# Reading side-chain substitutions in a minibinder against YjbR

The target is the YjbR protein, or possibly one domain of it, and its partner is a 65-residue minibinder with two helices.

Target sequence: MTSPGDVPSELLDRLRPICLALPEAYEEPAWVGVRWRIRQRTFAHVLTVDPDHQMAYARAAGTDEPVCVLTFRSPVDEVHALVAQGDPFFKPDWGADVLGMVVEEATDWDEVGELLTESYCLLAPKKLMAQVAAPAEQPAPGRPARA

Starting binder: PSPEFRRALAAMLRDFEQLLRRLLASGASPEEIVESLARFLRANMDPFYITFDDEAEALEEEEEQ

Folding the sequences together gives this model.
Amino acid sequence: MTSPGDVPSELLDRLRPICLALPEAYEEPAWVGVRWRIRQRTFAHVLTVDPDHQMAYARAAGTDEPVCVLTFRSPVDEVHALVAQGDPFFKPDWGADVLGMVVEEATDWDEVGELLTESYCLLAPKKLMAQVAAPAEQPAPGRPARA
Amino acid sequence: PSPEFRRALAAMLRDFEQLLRRLLASGASPEEIVESLARFLRANMDPFYITFDDEAEALEEEEEQ
Repeated sequence: MTSPGDVPSELLDRLRPICLALPEAYEEPAWVGVRWRIRQRTFAHVLTVDPDHQMAYARAAGTDEPVCVLTFRSPVDEVHALVAQGDPFFKPDWGADVLGMVVEEATDWDEVGELLTESYCLLAPKKLMAQVAAPAEQPAPGRPARA
Repeated sequence: PSPEFRRALAAMLRDFEQLLRRLLASGASPEEIVESLARFLRANMDPFYITFDDEAEALEEEEEQ
């Protein structure tokens, strides 16, 4: 019998490279599951929902059985758009900019990477956010093309 | 406290009452009841920490000045 909130190692192996690549991000155990934080703010939290004791998660995710979920932050207009898409997204009811997602091995981890990077950038100090924007998406024009 | 926090707290209190009613109706022992309520409280703190982070302080100003 697994403890409530235990997360399969395969999912952690997907999430750790994404979260820990972000400047000064760190991992710690949550009360249930694992969370990744910048300063004193949590930008990603993964857990296996225990429907018998986590009725708010179970209700939000629409499940009466254990599932692994990832919660994170998103701009409110994007929250509305993603919730309107439906599965795997769901809306936790404890924060206007909090979004949830059911995760599994077949999850689109590139999409998760984009979502978690955005979550981090909503919460991080400006100087750290600037480091993410600079290295992540700027091919330099005029790079030597020939080796 | 924010309206979001008050709503989440009220929802948690309703879930807490529902769990307690189920435990009593099932004939759970006092030990089982206390253990389940303790697990419930632990399992339901994490959503509130996101709210606390937003309300407690702006983190960008806590780096060394």

The site on YjbR combines exposed aromatic residues (Trp31, His53, Tyr57 and Trp94), a helix bearing Met55 and Arg59, and strands carrying Arg35, Arg37, Arg41 and Arg73. All structures and outcomes here are computed, and none has been confirmed by experiment. Each candidate is made from, and compared with, the template, meaning the best design so far. Substitutions always refer to the binder.

## E4A/R42G

What happens when Glu4 in helix 1 becomes alanine and Arg42 in helix 2 becomes glycine?

Prediction: The pair is predicted to be harmless, with no clear gain, so the template stays. Neither residue at position 4 holds a steady contact. Arg42 rests against the target's Trp31, whereas glycine only grazes Trp31 and Val32, which suggests that this packing is dispensable.

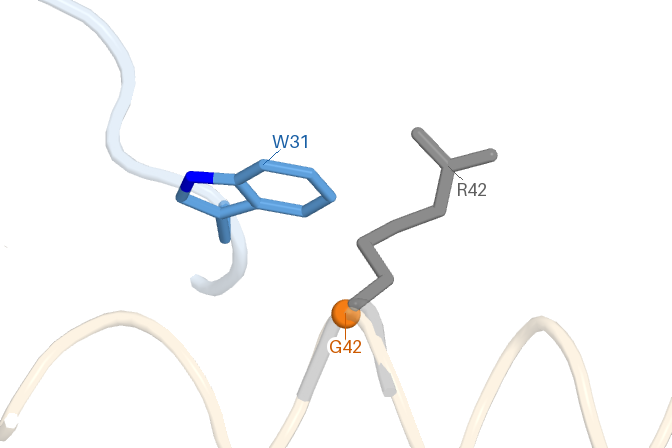
R42G beside the target's Trp31; in close-ups, the old side chain is gray, the new one orange and target residues blue. The close-ups each come from a single predicted structure, whose polar contacts are dashed; some don't hold up in repeat predictions, and the text doesn't count them.

## A11H/D46I

How does the binder fare with histidine for Ala11 in helix 1 and isoleucine for Asp46 in helix 2?

Prediction: It is a poorer predicted binder, with no reliable pose. Ala11 has no steady contact, but Asp46 hydrogen-bonds to the backbone of the target's Trp31 and Val32 and packs against Trp31 and His45. Isoleucine's side chain cannot form those bonds, although either substitution could be responsible.

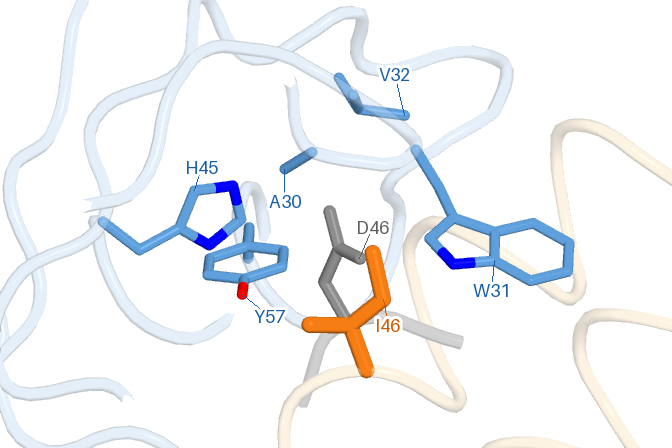
D46I with target residues Ala30, Trp31, Val32, His45 and Tyr57.

## A43G/D53E

What follows from shortening Ala43 to glycine and lengthening Asp53 to glutamate, both in helix 2?

Prediction: This is predicted to improve binding, and the candidate becomes the template. Glu53 keeps aspartate's salt bridge to the target's Arg37 and its packing on Arg41. The extra methylene apparently lets it also reach Gln40 and Thr42, hydrogen-bonding to the latter's side chain and backbone. Gly43 largely gives up alanine's contact with target Gln54, and binder Phe40 leaves target His53. Neither substitution can be credited alone.

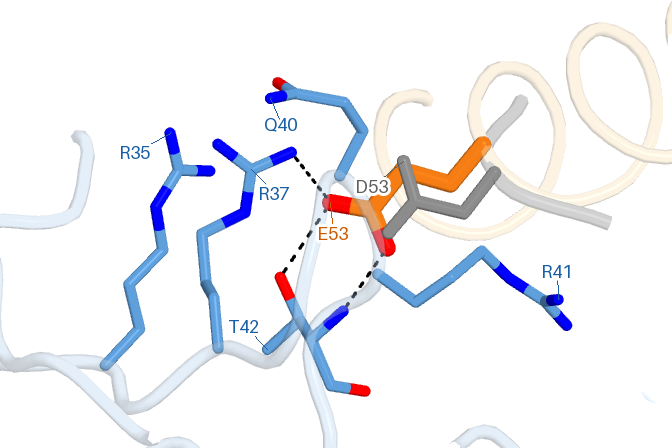
D53E with target residues Arg35, Arg37, Gln40, Arg41 and Thr42.

## D15H

What does histidine do in place of Asp15 in helix 1?

Prediction: D15H is predicted to impair binding severely. Asp15 lies against the target's Met55 and forms a salt bridge with Arg59. Histidine is bulkier and lacks the negative charge, and either difference may explain why no dependable pose emerges.

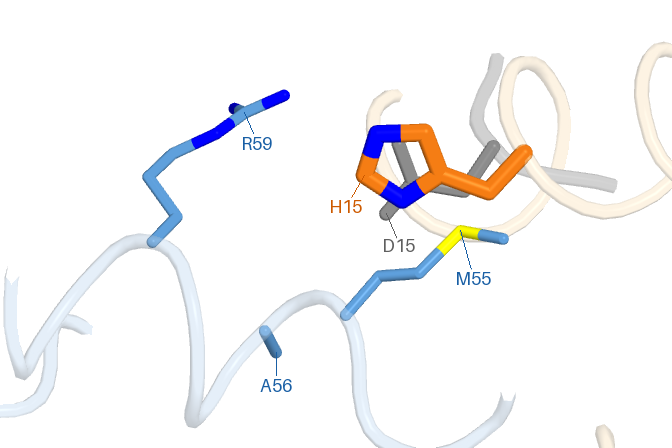
D15H near the target's Met55, Ala56 and Arg59.

## A11Q

What is the effect of glutamine at Ala11, one helical turn earlier?

Prediction: The result is a poorer predicted binder. Alanine only brushes the target's Arg59, while glutamine packs against it, so the added contact does not itself explain the loss. A larger residue may crowd this spot, which would also fit A11H/D46I.

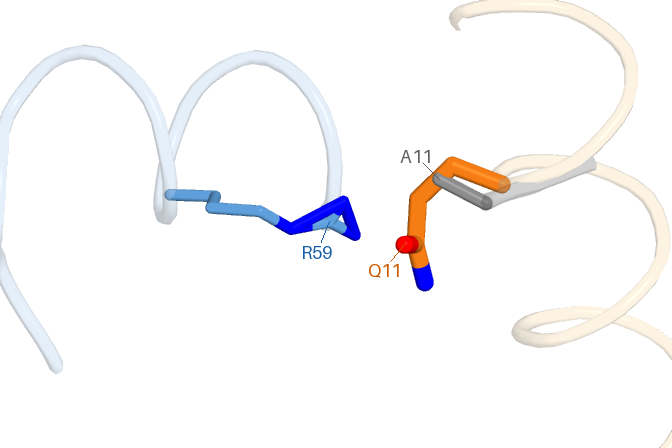
A11Q beside the target's Arg59.

## D15S

How does a small, polar serine compare with Asp15?

Prediction: Serine is predicted to be very harmful, leaving no trustworthy pose. Since both a small and a large replacement fare badly, the likely cause is loss of the carboxylate that pairs with the target's Arg59.

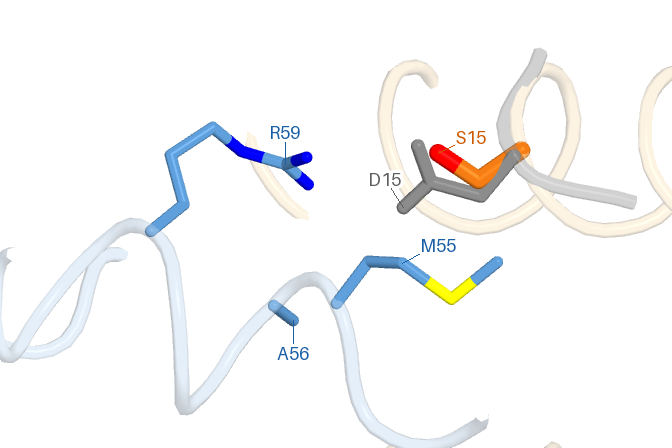
D15S laid onto the template's pose, with target Met55, Ala56 and Arg59.

## D46P/Y49D

What if helix 2 carries proline for Asp46 and aspartate for Tyr49?

Prediction: Together they are predicted to impair binding. Pro46 packs on the target's Tyr57 but forfeits the backbone hydrogen bonds to Trp31 and Val32. Asp49 hydrogen-bonds to target Trp31 and forms a salt bridge with Arg35, both of which tyrosine only skims. Binder Ile50 also gains target Arg73, while Pro47 loses Tyr57. The lost hydrogen bonds may outweigh the gains, but the effects are not separated here.

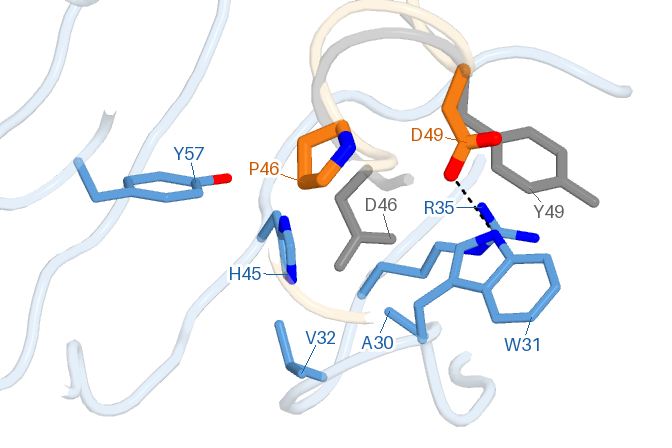
D46P/Y49D with target residues Ala30, Trp31, Val32, Arg35, His45 and Tyr57.

## T51Y/E53D

What comes of changing Thr51 to tyrosine while Glu53 returns to aspartate in helix 2?

Prediction: The combination is predicted to be harmful. Tyr51, like threonine, scarcely meets the target's Trp94. Asp53 retains target Arg37, Arg41 and the Thr42 backbone bond, but loses Gln40 and the bond to Thr42's side chain. Although binder Ile50 gains packing on target Arg73 and Val98, the result is consistent with glutamate's reach mattering. Tyrosine could also contribute.

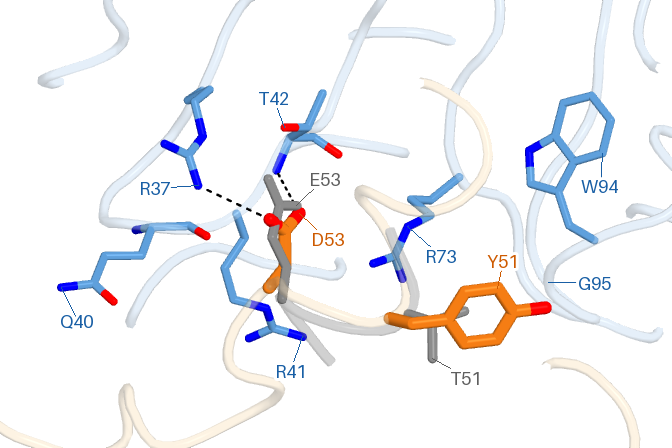
T51Y/E53D with target residues Arg37, Gln40, Arg41, Thr42, Arg73, Trp94 and Gly95.

## R39T

How does the design respond to threonine at Arg39 in helix 2?

Prediction: It becomes a far poorer predicted binder and has no well-defined pose. Arginine's long side chain lies against the target's His53. Short, branched threonine probably cannot reproduce that contact, and it also removes a positive charge.

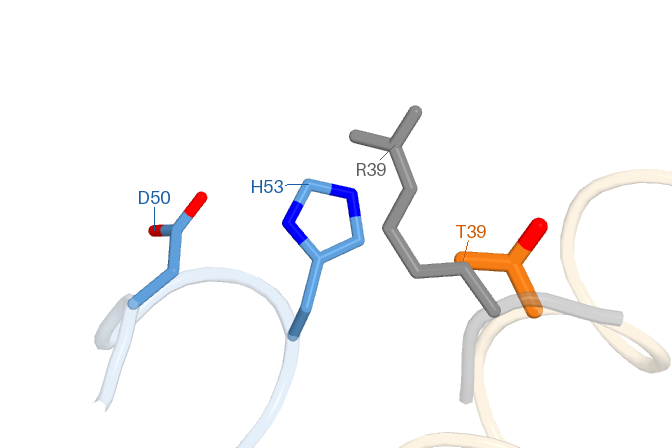
R39T near the target's Asp50 and His53.

## E53K/E57D

What happens in helix 2 when Glu53 becomes lysine and Glu57 becomes aspartate?

Prediction: These substitutions are predicted to impair binding. Lys53 keeps none of glutamate's steady contacts, plausibly because the target's Arg37 and Arg41 repel it. Position 57 trades packing on target Arg41 for Gln40, and binder Arg39 picks up target Pro4. Charge reversal is the likelier cause, though it is not isolated.

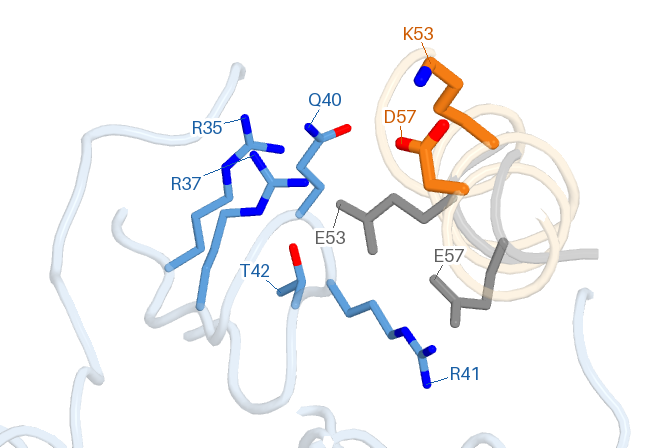
E53K/E57D with target residues Arg35, Arg37, Gln40, Arg41 and Thr42.

## F40A

What is the effect of reducing Phe40 in helix 2 to alanine?

Prediction: F40A is predicted to be very harmful, and its pose is uncertain. The ring packs against the target's Met55, a good nonpolar partner that a methyl group is unlikely to reach. The ring may also support the binder's own fold.

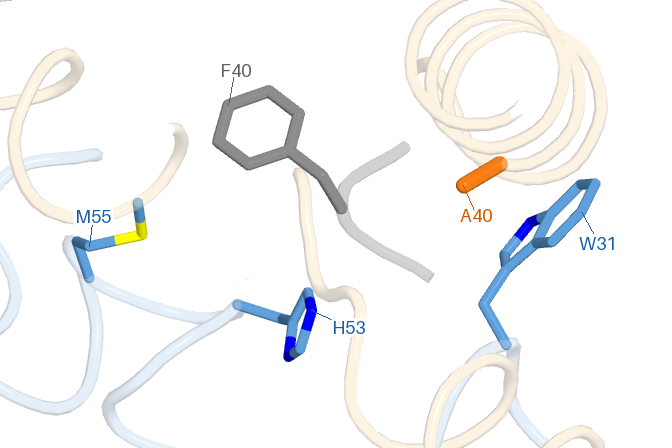
F40A laid onto the template's pose, with target Trp31, His53 and Met55.

## P47I

How does isoleucine compare with Pro47 in helix 2?

Prediction: P47I is predicted to improve binding greatly and is carried into the template. Both residues pack against the target's Tyr57 and Trp94, so the contacts alone do not explain the gain. Isoleucine may fill the space by these rings more fully, and it restores a backbone NH that could steady the helix.

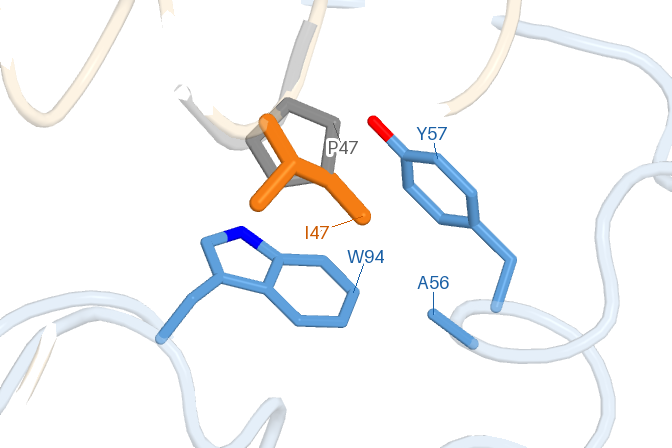
P47I with the target's Ala56, Tyr57 and Trp94.

## R39L

What does a nonpolar leucine do at Arg39?

Prediction: Leucine is predicted to impair binding severely. In this template, Arg39 both packs on the target's His53 and forms a salt bridge with Asp50, whereas leucine hardly reaches His53. The pose shifts: binder Asp15 loses target Met55 and Arg59, and binder Ser36 loses its hydrogen bond to His53. Taken with R39T, this suggests that arginine's length and charge help position the whole binder.

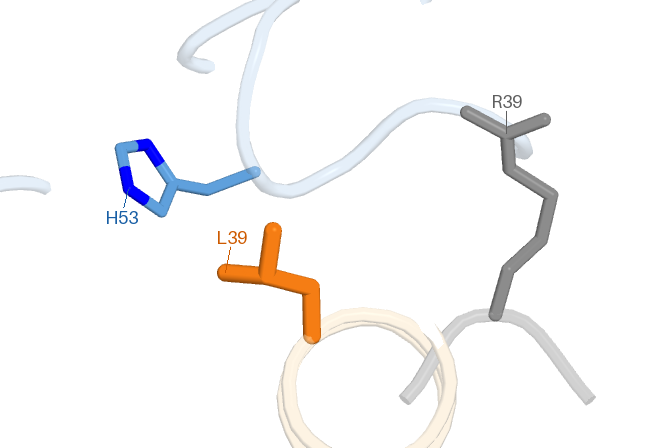
R39L near the target's His53, with the old binder laid onto the new pose.

## Y49T

What follows when Tyr49 in helix 2 becomes threonine?

Prediction: Predicted binding is essentially unchanged, and the template stays. Tyrosine now packs on the target's Arg35, while threonine makes only glancing contact with Arg35 and Trp31. The ring seems to contribute little.

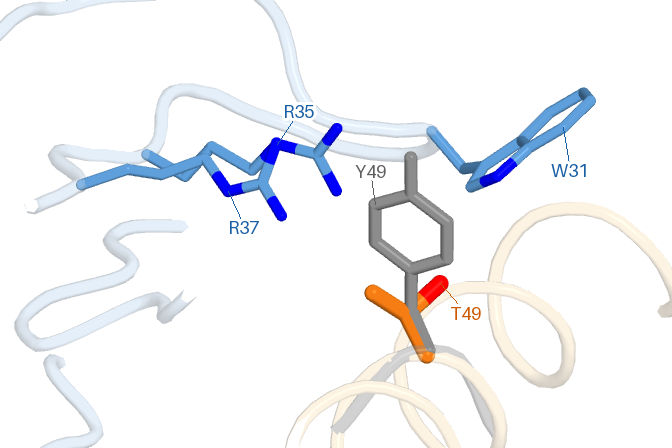
Y49T with the target's Trp31, Arg35 and Arg37.

## Y49D

And what does aspartate do at Tyr49 as a single substitution?

Prediction: It gives a better predicted binder, which becomes the template. Asp49 replaces packing on the target's Arg35 with a salt bridge and adds a hydrogen bond to Trp31. Since threonine makes little difference, the carboxylate probably supplies the benefit. This also points to proline as the liability in D46P/Y49D, although that candidate had a different template.

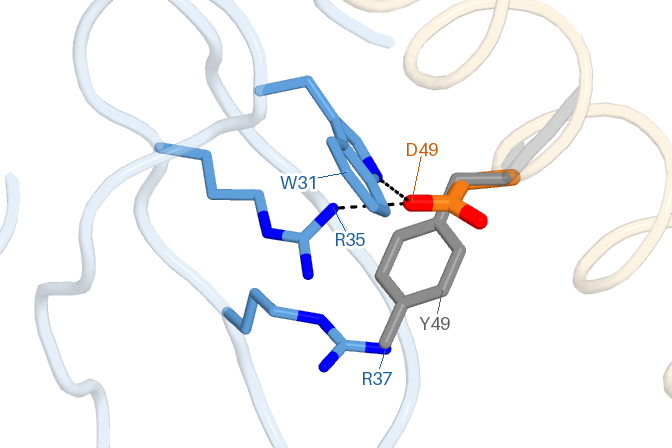
Y49D with the target's Trp31, Arg35 and Arg37.

## E4L

How does the binder fare with leucine for Glu4, near the start of helix 1?

Prediction: E4L is predicted to be harmless but no real help, and it is not kept. Leucine packs on the target's Trp94, which glutamate only brushes. As with E4A/R42G, the side chain at this position appears to matter little.

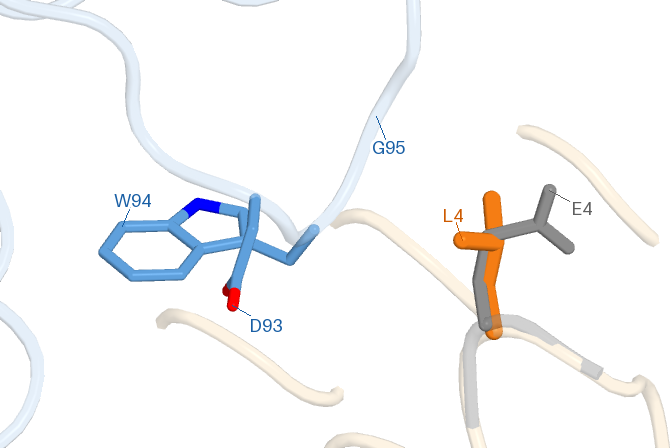
E4L near the target's Asp93, Trp94 and Gly95.

## R7K/R22Y

What if Arg7 becomes lysine and Arg22 becomes tyrosine in helix 1?

Prediction: The candidate is a poorer predicted binder. Arg7 hydrogen-bonds to the backbone of the target's Asp93, and Arg22 to that of Asp52. Neither replacement holds a steady contact, and binder Ile50 loses target Trp94. Arginine's long reach and multiple donors may suit these loops, but the cost cannot be assigned to one position.

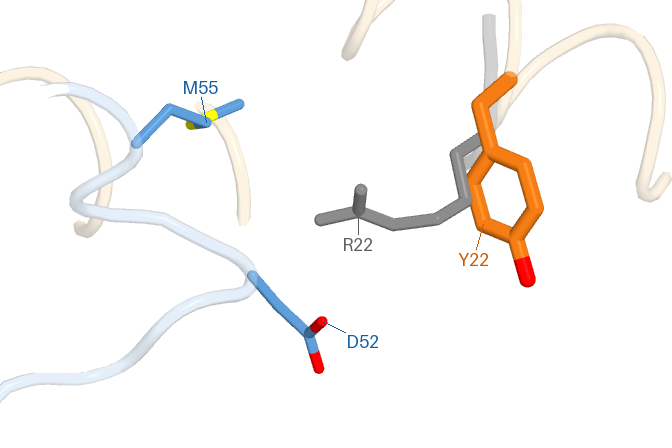
R22Y near the target's Asp52 and Met55.

## I50N

How does polar asparagine compare with Ile50 in helix 2?

Prediction: Asparagine is predicted to be harmful. Isoleucine packs against the target's Thr42 and Trp94. Asn50 keeps Thr42 and hydrogen-bonds to Arg35, Thr42 and His45, but leaves Trp94. Binder Asp49 loses its salt bridge, and Glu53 loses its Arg41 packing and Thr42 backbone bond. New contacts from binder Thr51 to target Trp94 and Glu57 to Gln40 evidently do not compensate. The added hydrogen bonds seem to come at the expense of neighboring interactions.

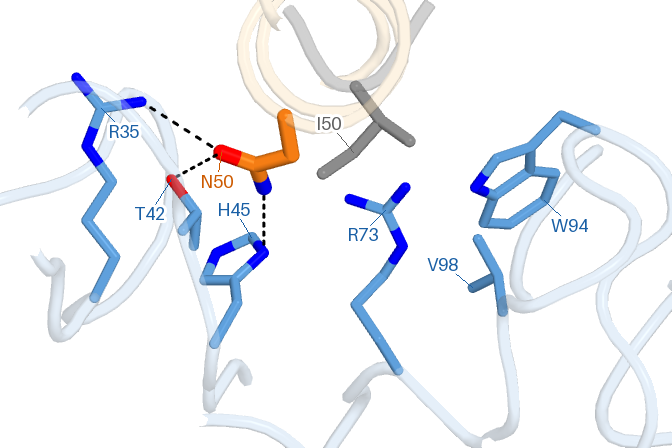
I50N with target residues Arg35, Thr42, His45, Arg73, Trp94 and Val98.

## The resulting design

The best design carries A43G/P47I/Y49D/D53E. It is a far better predicted binder than the start, and its modelled interface is confident.

Final binder: PSPEFRRALAAMLRDFEQLLRRLLASGASPEEIVESLARFLRGNMDIFDITFEDEAEALEEEEEQ

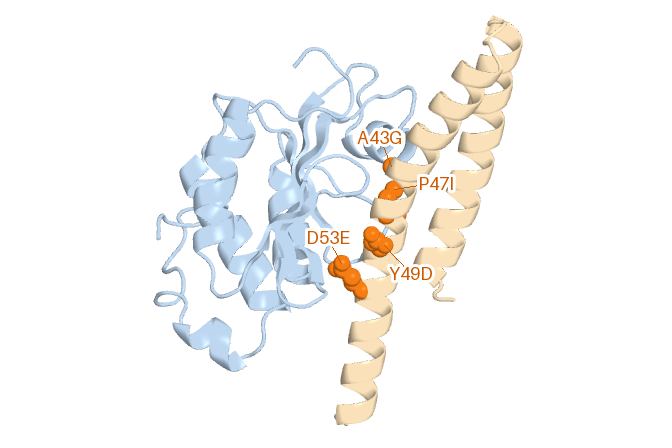
The whole final complex, with the target pale blue, the binder pale orange and side chains that differ from the start as orange spheres.

## What YjbR wants from a binder

The predictions favor carboxylates facing the target's arginines: Asp15 for Arg59, Asp49 for Arg35 and Glu53 for Arg37. They also favor Arg39 against target Asp50 and His53, and nonpolar packing from Phe40 on Met55, Ile47 on Tyr57 and Trp94, and Ile50 on Thr42 and Trp94. Replacing Asp15, Arg39 or Phe40 brings the largest predicted losses.

Paired substitutions give less direct support for glutamate's length at position 53 and for keeping Asp46, Arg7 and Arg22, which hydrogen-bond to the backbone of target loops. Binder positions 4 and 42 appear tolerant.

The predictions argue against bulk at binder position 11, proline at 46 or 47, asparagine at 50 and a positive charge at 53. An extra contact is not enough on its own, especially when it displaces those of its neighbors.